The target was a tetratricopeptide repeat protein from Hyphomicrobiales, or possibly one domain of it. The site was a largely helical surface, mixing aliphatic and aromatic side chains with several arginines and lysines.

Target sequence: MMMDIVADVLLMLSSFALRTQFLEKATFYSRVGVALYPEDVRLREIYAYALLVDGKIAEAKDALESITSNSRNVAFLRMKILLQLSPPSGERQNAIKIYLRKEYV

The binder was a nanobody of 120 residues, which began as: QVQLQESGGGLVQAGGSLRLSCAASGSLLDFDVTDWDRQAPGKQRELVATILDDGTTLYADSVKGRFTISRDNAKNTVYLQMNSLKPEDTAVYYCNAHQYRLFLPDENYWGQGTQVTVSS

Predicted structure:
Amino acid sequence: MMMDIVADVLLMLSSFALRTQFLEKATFYSRVGVALYPEDVRLREIYAYALLVDGKIAEAKDALESITSNSRNVAFLRMKILLQLSPPSGERQNAIKIYLRKEYV
Amino acid sequence: QVQLQESGGGLVQAGGSLRLSCAASGSLLDFDVTDWDRQAPGKQRELVATILDDGTTLYADSVKGRFTISRDNAKNTVYLQMNSLKPEDTAVYYCNAHQYRLFLPDENYWGQGTQVTVSS
Repeated sequence: MMMDIVADVLLMLSSFALRTQFLEKATFYSRVGVALYPEDVRLREIYAYALLVDGKIAEAKDALESITSNSRNVAFLRMKILLQLSPPSGERQNAIKIYLRKEYV
Repeated sequence: QVQLQESGGGLVQAGGSLRLSCAASGSLLDFDVTDWDRQAPGKQRELVATILDDGTTLYADSVKGRFTISRDNAKNTVYLQMNSLKPEDTAVYYCNAHQYRLFLPDENYWGQGTQVTVSS
């Protein structure tokens, strides 16, 4: 019960920090959230997103690899990370198509 | 709120060329994706060409090699150069701008459309 409220608070703090461009705080709150609530996919998603916005692309990729769902957020993150790390390729083009054609859940 | 206005459509003979323009009332740099879609009578709207914020482009197989999407950030305008036009390219062409938002609905804006008619 109390643990669920703390996860929601960490998610809200991460979100507000991102909107106000306090990237170190956004990354900190989301990293703590992932450590405390490893089953909460939202916290893994916002952590990967915070790392991407902070320009830590390799770390964002590592954070994303632990997520097994095919959400809109994961599709977007995968596309953006591959655009930064990969030359043009079938994998990269497939990630772009998945996001653009809404082939996620 | 962003408004998109397409222009450049018209009637052209097969084999001809047209250039479509999509002018935005605000900065296109605020969007992750800008698309050209088309809808022919009695058919579903289909994605024709895409340009991402980093300049990466993607095309439908039916238009590869014939169509080119480009963007002029200073003019807040996206273009679609259409060469070697075929009667099957006849459709209303729509411009779309899209911005991803984490945990919020994406922002998505459409233009009014411009008619392209390719005669045989």

All structures and binding outcomes here were computed, with no affinity measurements behind them. Residues are numbered sequentially along each chain, without an antibody numbering scheme. Edits always refer to the binder, and each variant was made from, and compared with, the best design so far, the incumbent.

In the starting model, the binder's CDR3 lay across the target's Leu11, Ile46, Tyr49, Arg72, Asn73, Phe76 and Tyr99. CDR1 and CDR2 covered an adjoining stretch that included the target's Lys80, Leu83, Lys97 and Leu100.

With L52Y, Y100D, R101S and F103Y, the first variant's affinity was predicted to decrease. The binder's Tyr100 had rested against the target's Arg72, Asn73, Phe76 and Tyr99, hydrogen bonding to Asn73. The shorter aspartate kept only Phe76 and Tyr99, with a hydrogen bond to the latter. The binder's Tyr52 covered more hydrophobic surface, and its Tyr103 gave up the target's Ile46 while hydrogen bonding to Glu45 and Asn73. Poorer filling at binder position 100 may have outweighed these additions.

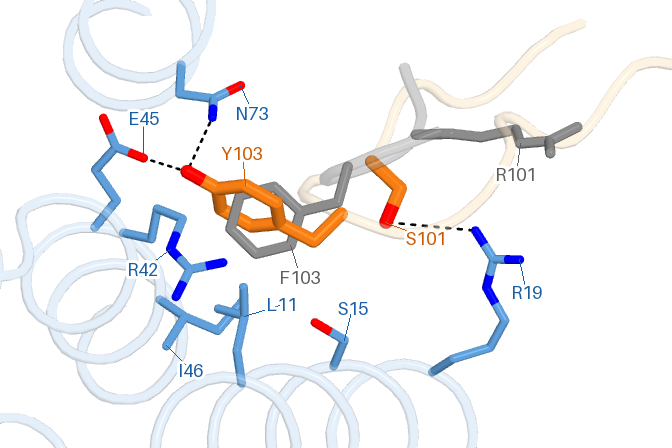
F103Y and R101S near the target's Arg19, Arg42, Glu45 and Asn73, with old side chains in gray, new ones in orange and target residues in blue. Dashes in these pictures mark polar contacts in a single prediction; the discussion ignores those that don't recur across predictions.

L58A, H98K, Y100K and L102V rendered the binder less potent in the prediction. The pose shifted, leaving the binder's Lys100 only grazing the target's Tyr49. The binder's Leu102 had sat against the target's Ile46, Tyr49 and Asn73, whereas valine met Arg19 instead. Adding lysines near an already basic surface while trimming hydrophobic side chains plausibly unsettled the loop.

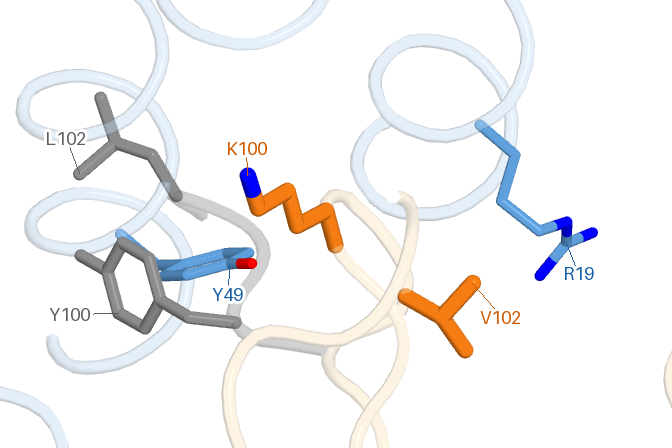
Y100K and L102V with the target's Arg19 and Tyr49, the old binder overlaid on the new pose.

T34I, L52T, Y100F and L102V seemed to diminish the computed affinity. Binder position 34 had no consistent contact before or after, and position 52 still touched the target's Leu83. The binder's Phe100 kept the tyrosine's neighbors and added the target's Tyr49, but could not hydrogen bond to Asn73. The binder's Val102 also lost touch with that asparagine, suggesting that a weaker hold on it contributed.

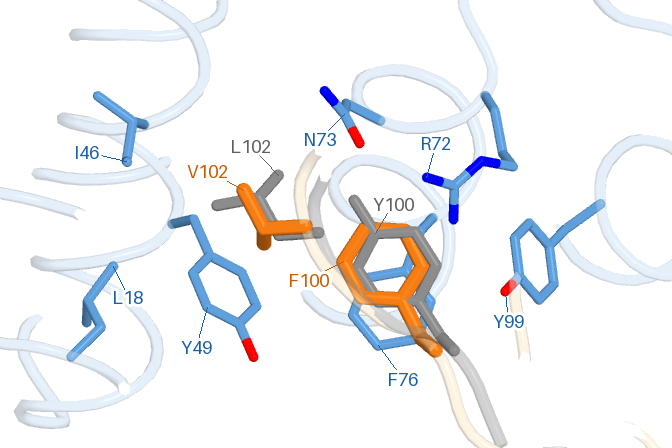
Y100F and L102V among the target's Ile46, Tyr49, Asn73 and Phe76.

For D54V, T56S, L102Y and F103H, the prediction was a steep decline from the incumbent. No reliable docking emerged, so only the old contacts could guide interpretation. The binder's Leu102 and Phe103 had both leaned on the target's Ile46, and bulkier or more polar replacements may have fitted that patch badly. The CDR2 edits, beside the target's Leu83, could also have contributed.

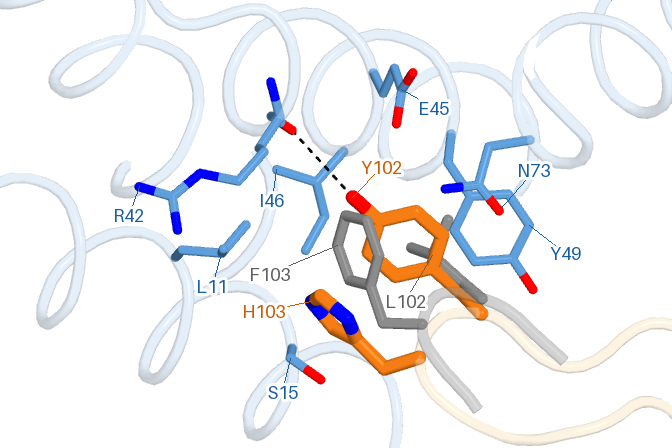
L102Y and F103H with the target's Leu11, Arg42, Ile46 and Tyr49.

D54N, L58V, Y100V and L104N were a large predicted loss for binding. Again the model could not place the binder with confidence. Valine at binder position 100 offered neither a ring for the target's Phe76 and Tyr99 nor a polar group for Asn73, a possible cause that could not be separated from the other edits.

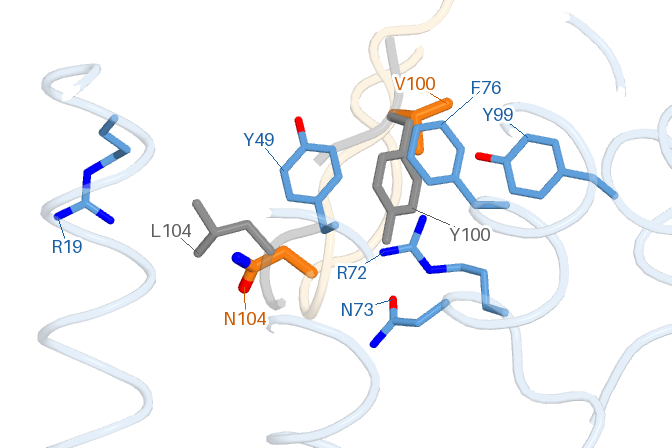
Y100V and L104N with the target's Arg72, Asn73, Phe76 and Tyr99.

With L104F alone, affinity was expected to fall sharply. The binder's Leu104 had hydrogen bonded to the target's Arg72 through its backbone, which phenylalanine could in principle also do. The variant had no trustworthy pose, and the old contacts did not explain why.

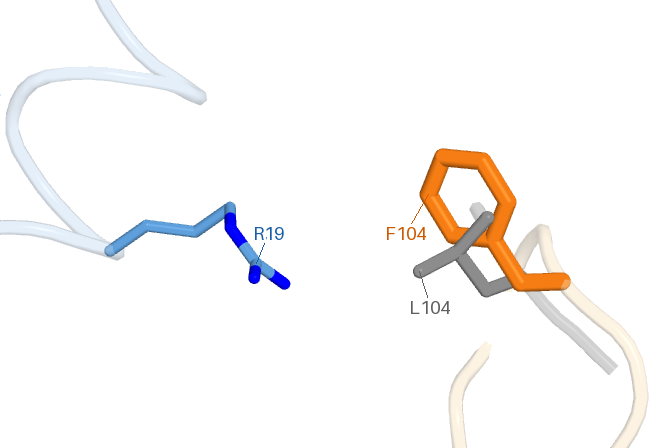
L104F near the target's Arg19, the variant overlaid on the earlier design's pose.

D54G, L58F, Y100W and D106S left the binder far less potent in the model. Its placement was again uncertain. Serine removed the charge with which the binder's Asp106 had paired with the target's Arg72, and tryptophan may have been too large for the space beside that arginine.

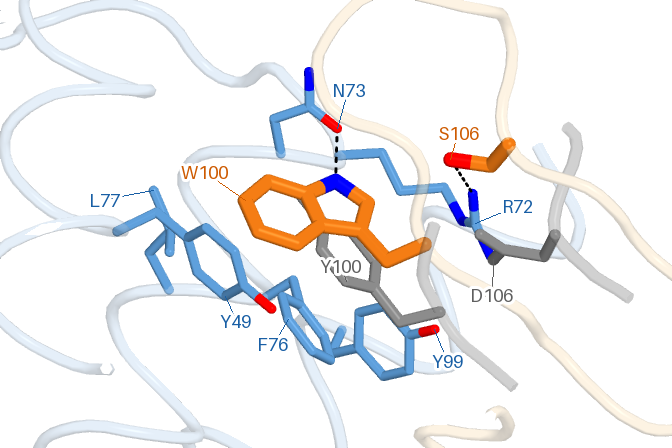
Y100W and D106S with the target's Arg72, Asn73, Phe76 and Tyr99.

Y100H and L102I appeared to enhance predicted affinity. The binder's His100 kept the tyrosine's neighbors and now hydrogen bonded to the target's Arg72 and Tyr99 as well as Asn73. A compact ring able to donate and accept hydrogen bonds seemed well suited to this partly aromatic, partly polar spot. The binder's Ile102 retained the target's Ile46, Tyr49 and Asn73, reached Glu45 and Leu77, and added a backbone hydrogen bond to Asn73. The binder's Asp106 lost its hydrogen bond to the target's Tyr99. Neither edit was tested alone, and both were carried forward in the new incumbent.

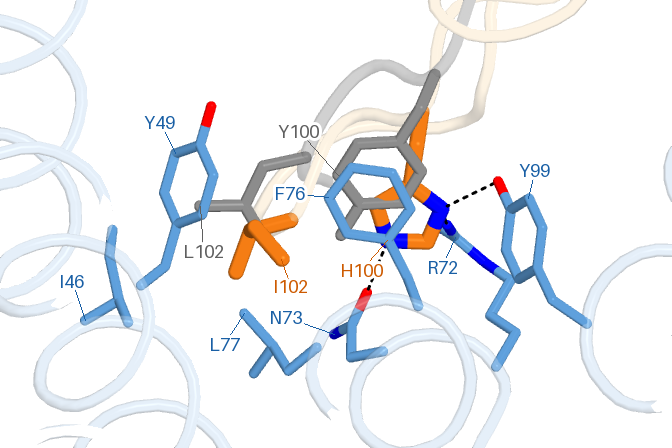
Y100H and L102I among the target's Ile46, Tyr49, Arg72, Asn73, Leu77 and Tyr99.

L104F, tried on this incumbent, gave no real departure in predicted affinity. The phenylalanine only brushed the target's Ser15. Binder positions 101 and 104 lost their backbone hydrogen bonds to the target's Arg72, and the binder's Arg101 came near the like-charged target Arg19. The edit was not kept, but the contrast with its earlier result suggested that its effect depended on the surrounding loop.

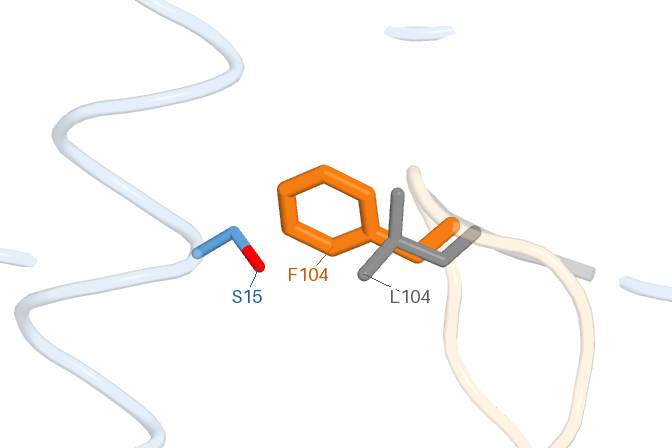
L104F beside the target's Ser15.

V33F was a predicted gain for binding. The binder's Val33 had touched the target's Leu100, and the longer phenylalanine reached Met79 and Tyr99 as well. The binder's Thr57 also gained a backbone hydrogen bond to the target's Gln93, while its Thr50 and Leu52 slipped off the target's Leu100 and Leu83, respectively. Here the credit belonged to a single edit, probably because the ring filled a hydrophobic patch that valine had only edged. This variant became the incumbent.

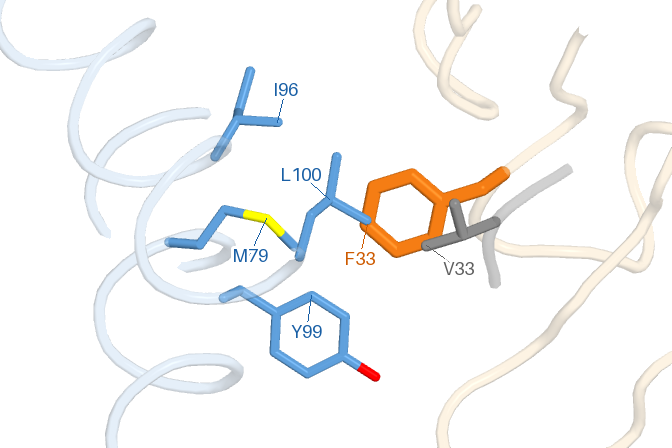
V33F with the target's Met79, Ile96, Tyr99 and Leu100.

With D32S, D54G, R101S and F103W, modelled affinity decreased. In the incumbent, the binder's Asp32 and Asp54 had formed salt bridges with the target's Lys80 and Arg92, and both were lost. The binder's Ser101 hydrogen bonded to the target's Arg19, and its Trp103 to Glu45, though the tryptophan left Ile46. These new bonds apparently did not make up for the missing charge pairs.

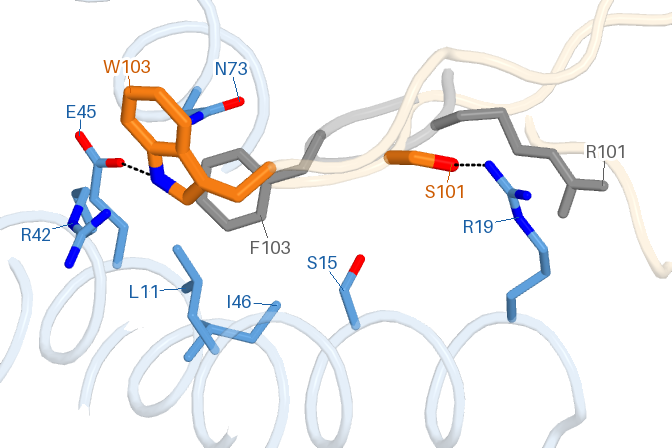
F103W and R101S with the target's Leu11, Arg19, Arg42 and Glu45.

L52A, F103Y, L104F and E107D made the binder more potent in the prediction. The binder's Tyr103 gave up the target's Ile46 but stayed against Leu11 and Arg42, hydrogen bonding to Glu45 and, through a backbone contact, to Ser15. The binder's Phe104 settled against the target's Arg19, and Asp107 formed a salt bridge to that arginine where glutamate had made no lasting contact. Alanine at binder position 52 largely withdrew from the target's Met79 and Ile96, while the binder's Phe33 picked up Ile96. An aromatic face and a carboxylate are natural partners for arginine, so engaging the target's Arg19 may have helped, though no edit could be credited alone. All four went into the new incumbent.

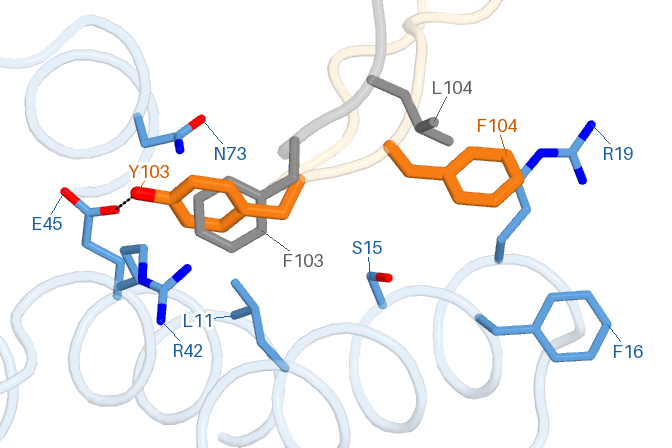
F103Y and L104F with the target's Leu11, Ser15, Arg19, Arg42 and Glu45.

A52I, Y103L, D106N and D107S seemed to diminish computed affinity greatly. Neutralizing the binder's aspartates removed their salt bridges to the target's Arg72 and Arg19, and the bridge from binder Asp32 to target Lys80 went too. The binder's Leu103 moved to the target's Ser15, Leu18 and Tyr49, without the tyrosine's hydrogen bonds, and its Ile52 scarcely reached the target's Leu83. This broad loss of polar anchoring probably explained the drop.

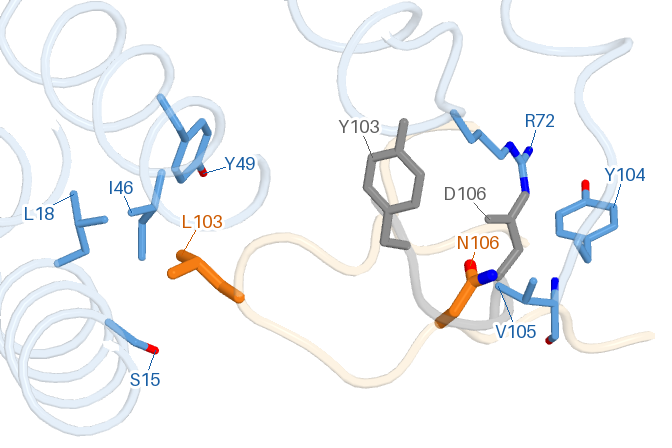
Y103L and D106N with the target's Ser15, Leu18, Tyr49 and Arg72, the old binder overlaid on the new pose.

For T50V, D54N, R101S and F104M, the model indicated a decline from the incumbent. Binder position 50 remained marginal. The binder's Asn54 traded the salt bridge with the target's Arg92 for a hydrogen bond to the backbone of Leu83. Its Met104 lay against the target's Ser15 and Arg19, while its Tyr103 lost the hydrogen bond to Ser15. Serine at binder position 101 removed both the repulsion and the packing with the target's Arg19, so relieving that repulsion was not enough to rescue this combination.

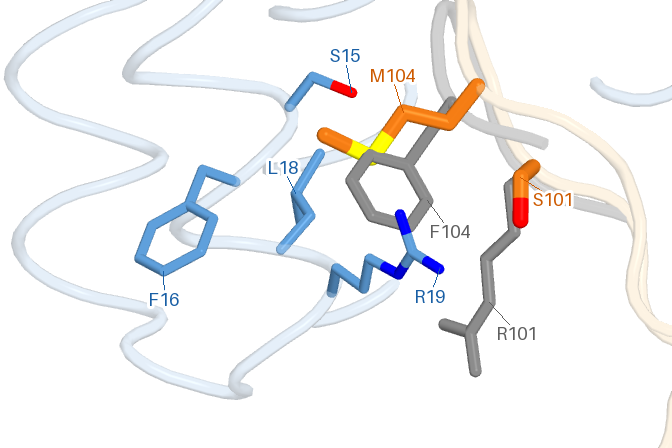
F104M and R101S with the target's Ser15, Phe16, Leu18 and Arg19.

D32N, D54L, T57F and F104L amounted to a large predicted loss for binding. The binder's Asn32 and Leu54 stayed against the target's Phe76 and Leu83, but could no longer form salt bridges with Lys80 and Arg92. The binder's Phe57 kept the backbone hydrogen bond to the target's Gln93, and its Leu104 left the target's Arg19 for Ser15 and Phe16. Packing alone appeared a poor substitute for complementary charge.

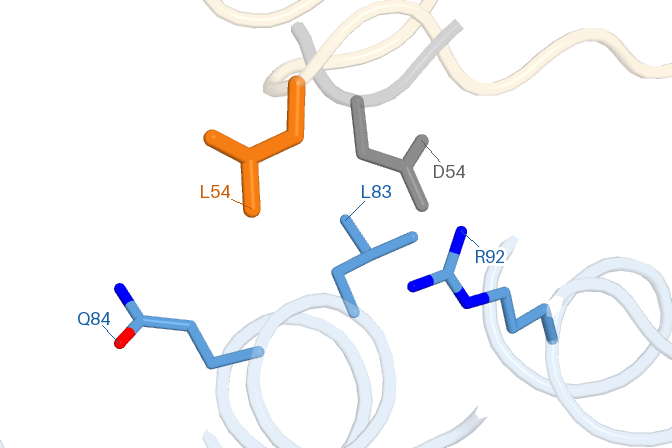
D54L with the target's Leu83, Gln84 and Arg92.

With F33H, L58M, Y103L and F104I, affinity was expected to decrease steeply. The binder's His33 touched the target's Leu100 in place of Met79, Ile96 and Tyr99. Its Met58 moved from the target's Gln93, Ile96 and Lys97 to Leu100 and Arg101. The binder's Leu103 lost the hydrogen bonds to the target's Glu45 and Ser15, and its Ile104 only skimmed Ser15 and Arg19. Both ends of the interface seemed to have loosened.

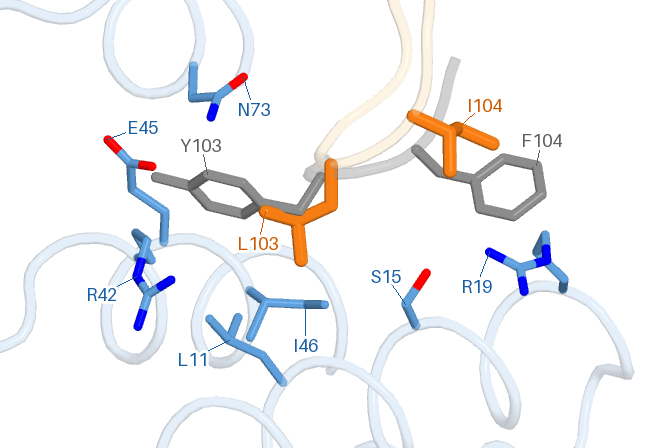
Y103L and F104I with the target's Leu11, Ser15, Arg19, Glu45 and Ile46.

The best design overall was therefore the twelfth variant, carrying V33F, L52A, Y100H, L102I, F103Y, L104F and E107D. It was predicted to bind far better than the start, with a confidently modelled interface.

Final sequence: QVQLQESGGGLVQAGGSLRLSCAASGSLLDFDFTDWDRQAPGKQRELVATIADDGTTLYADSVKGRFTISRDNAKNTVYLQMNSLKPEDTAVYYCNAHQHRIYFPDDNYWGQGTQVTVSS

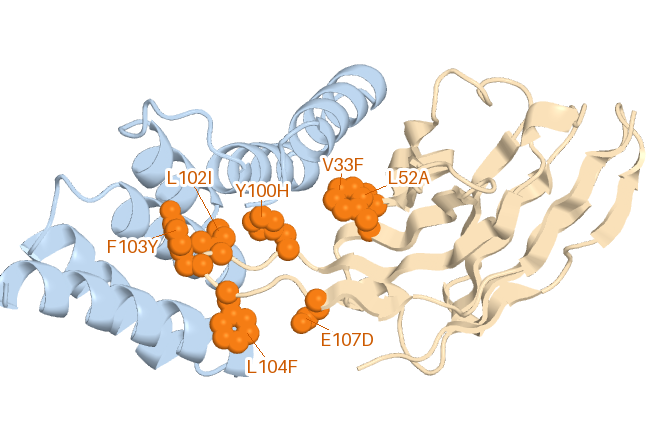
The whole final complex, with the target in pale blue, the binder in pale orange and the side chains that differ from the start as orange spheres.

For this target, the predictions favored a binder with well-fitted rings and hydrophobic side chains, bordered by acidic ones. The clearest evidence was for phenylalanine at binder position 33, covering the target's Met79, Ile96 and Tyr99. In CDR3, they favored a small hydrogen-bonding ring, His100, among the target's Arg72, Asn73, Phe76 and Tyr99, together with an aliphatic Ile102 against the target's Ile46, Tyr49 and Leu77. The binder's Tyr103, bonded to the target's Glu45, and its Phe104, against the target's Arg19, were favored only in context, since each also appeared in a losing variant when first introduced. The binder's Thr56, Thr57 and Leu58 held the target's stretch from Arg92 to Lys97.

The favored design also answered the target's positive charges with aspartates: binder positions 32 and 53 for Lys80, 54 for Arg92, 106 for Arg72 and 107 for Arg19. Every variant that neutralized one of these aspartates was predicted to bind worse, though always alongside other edits. With the same caveat, the predictions argued against charged, aliphatic or purely hydrophobic side chains, or a bulky tryptophan, at binder position 100, against shrinking position 102 to valine, and against giving up the aromatic rings at positions 103 and 104.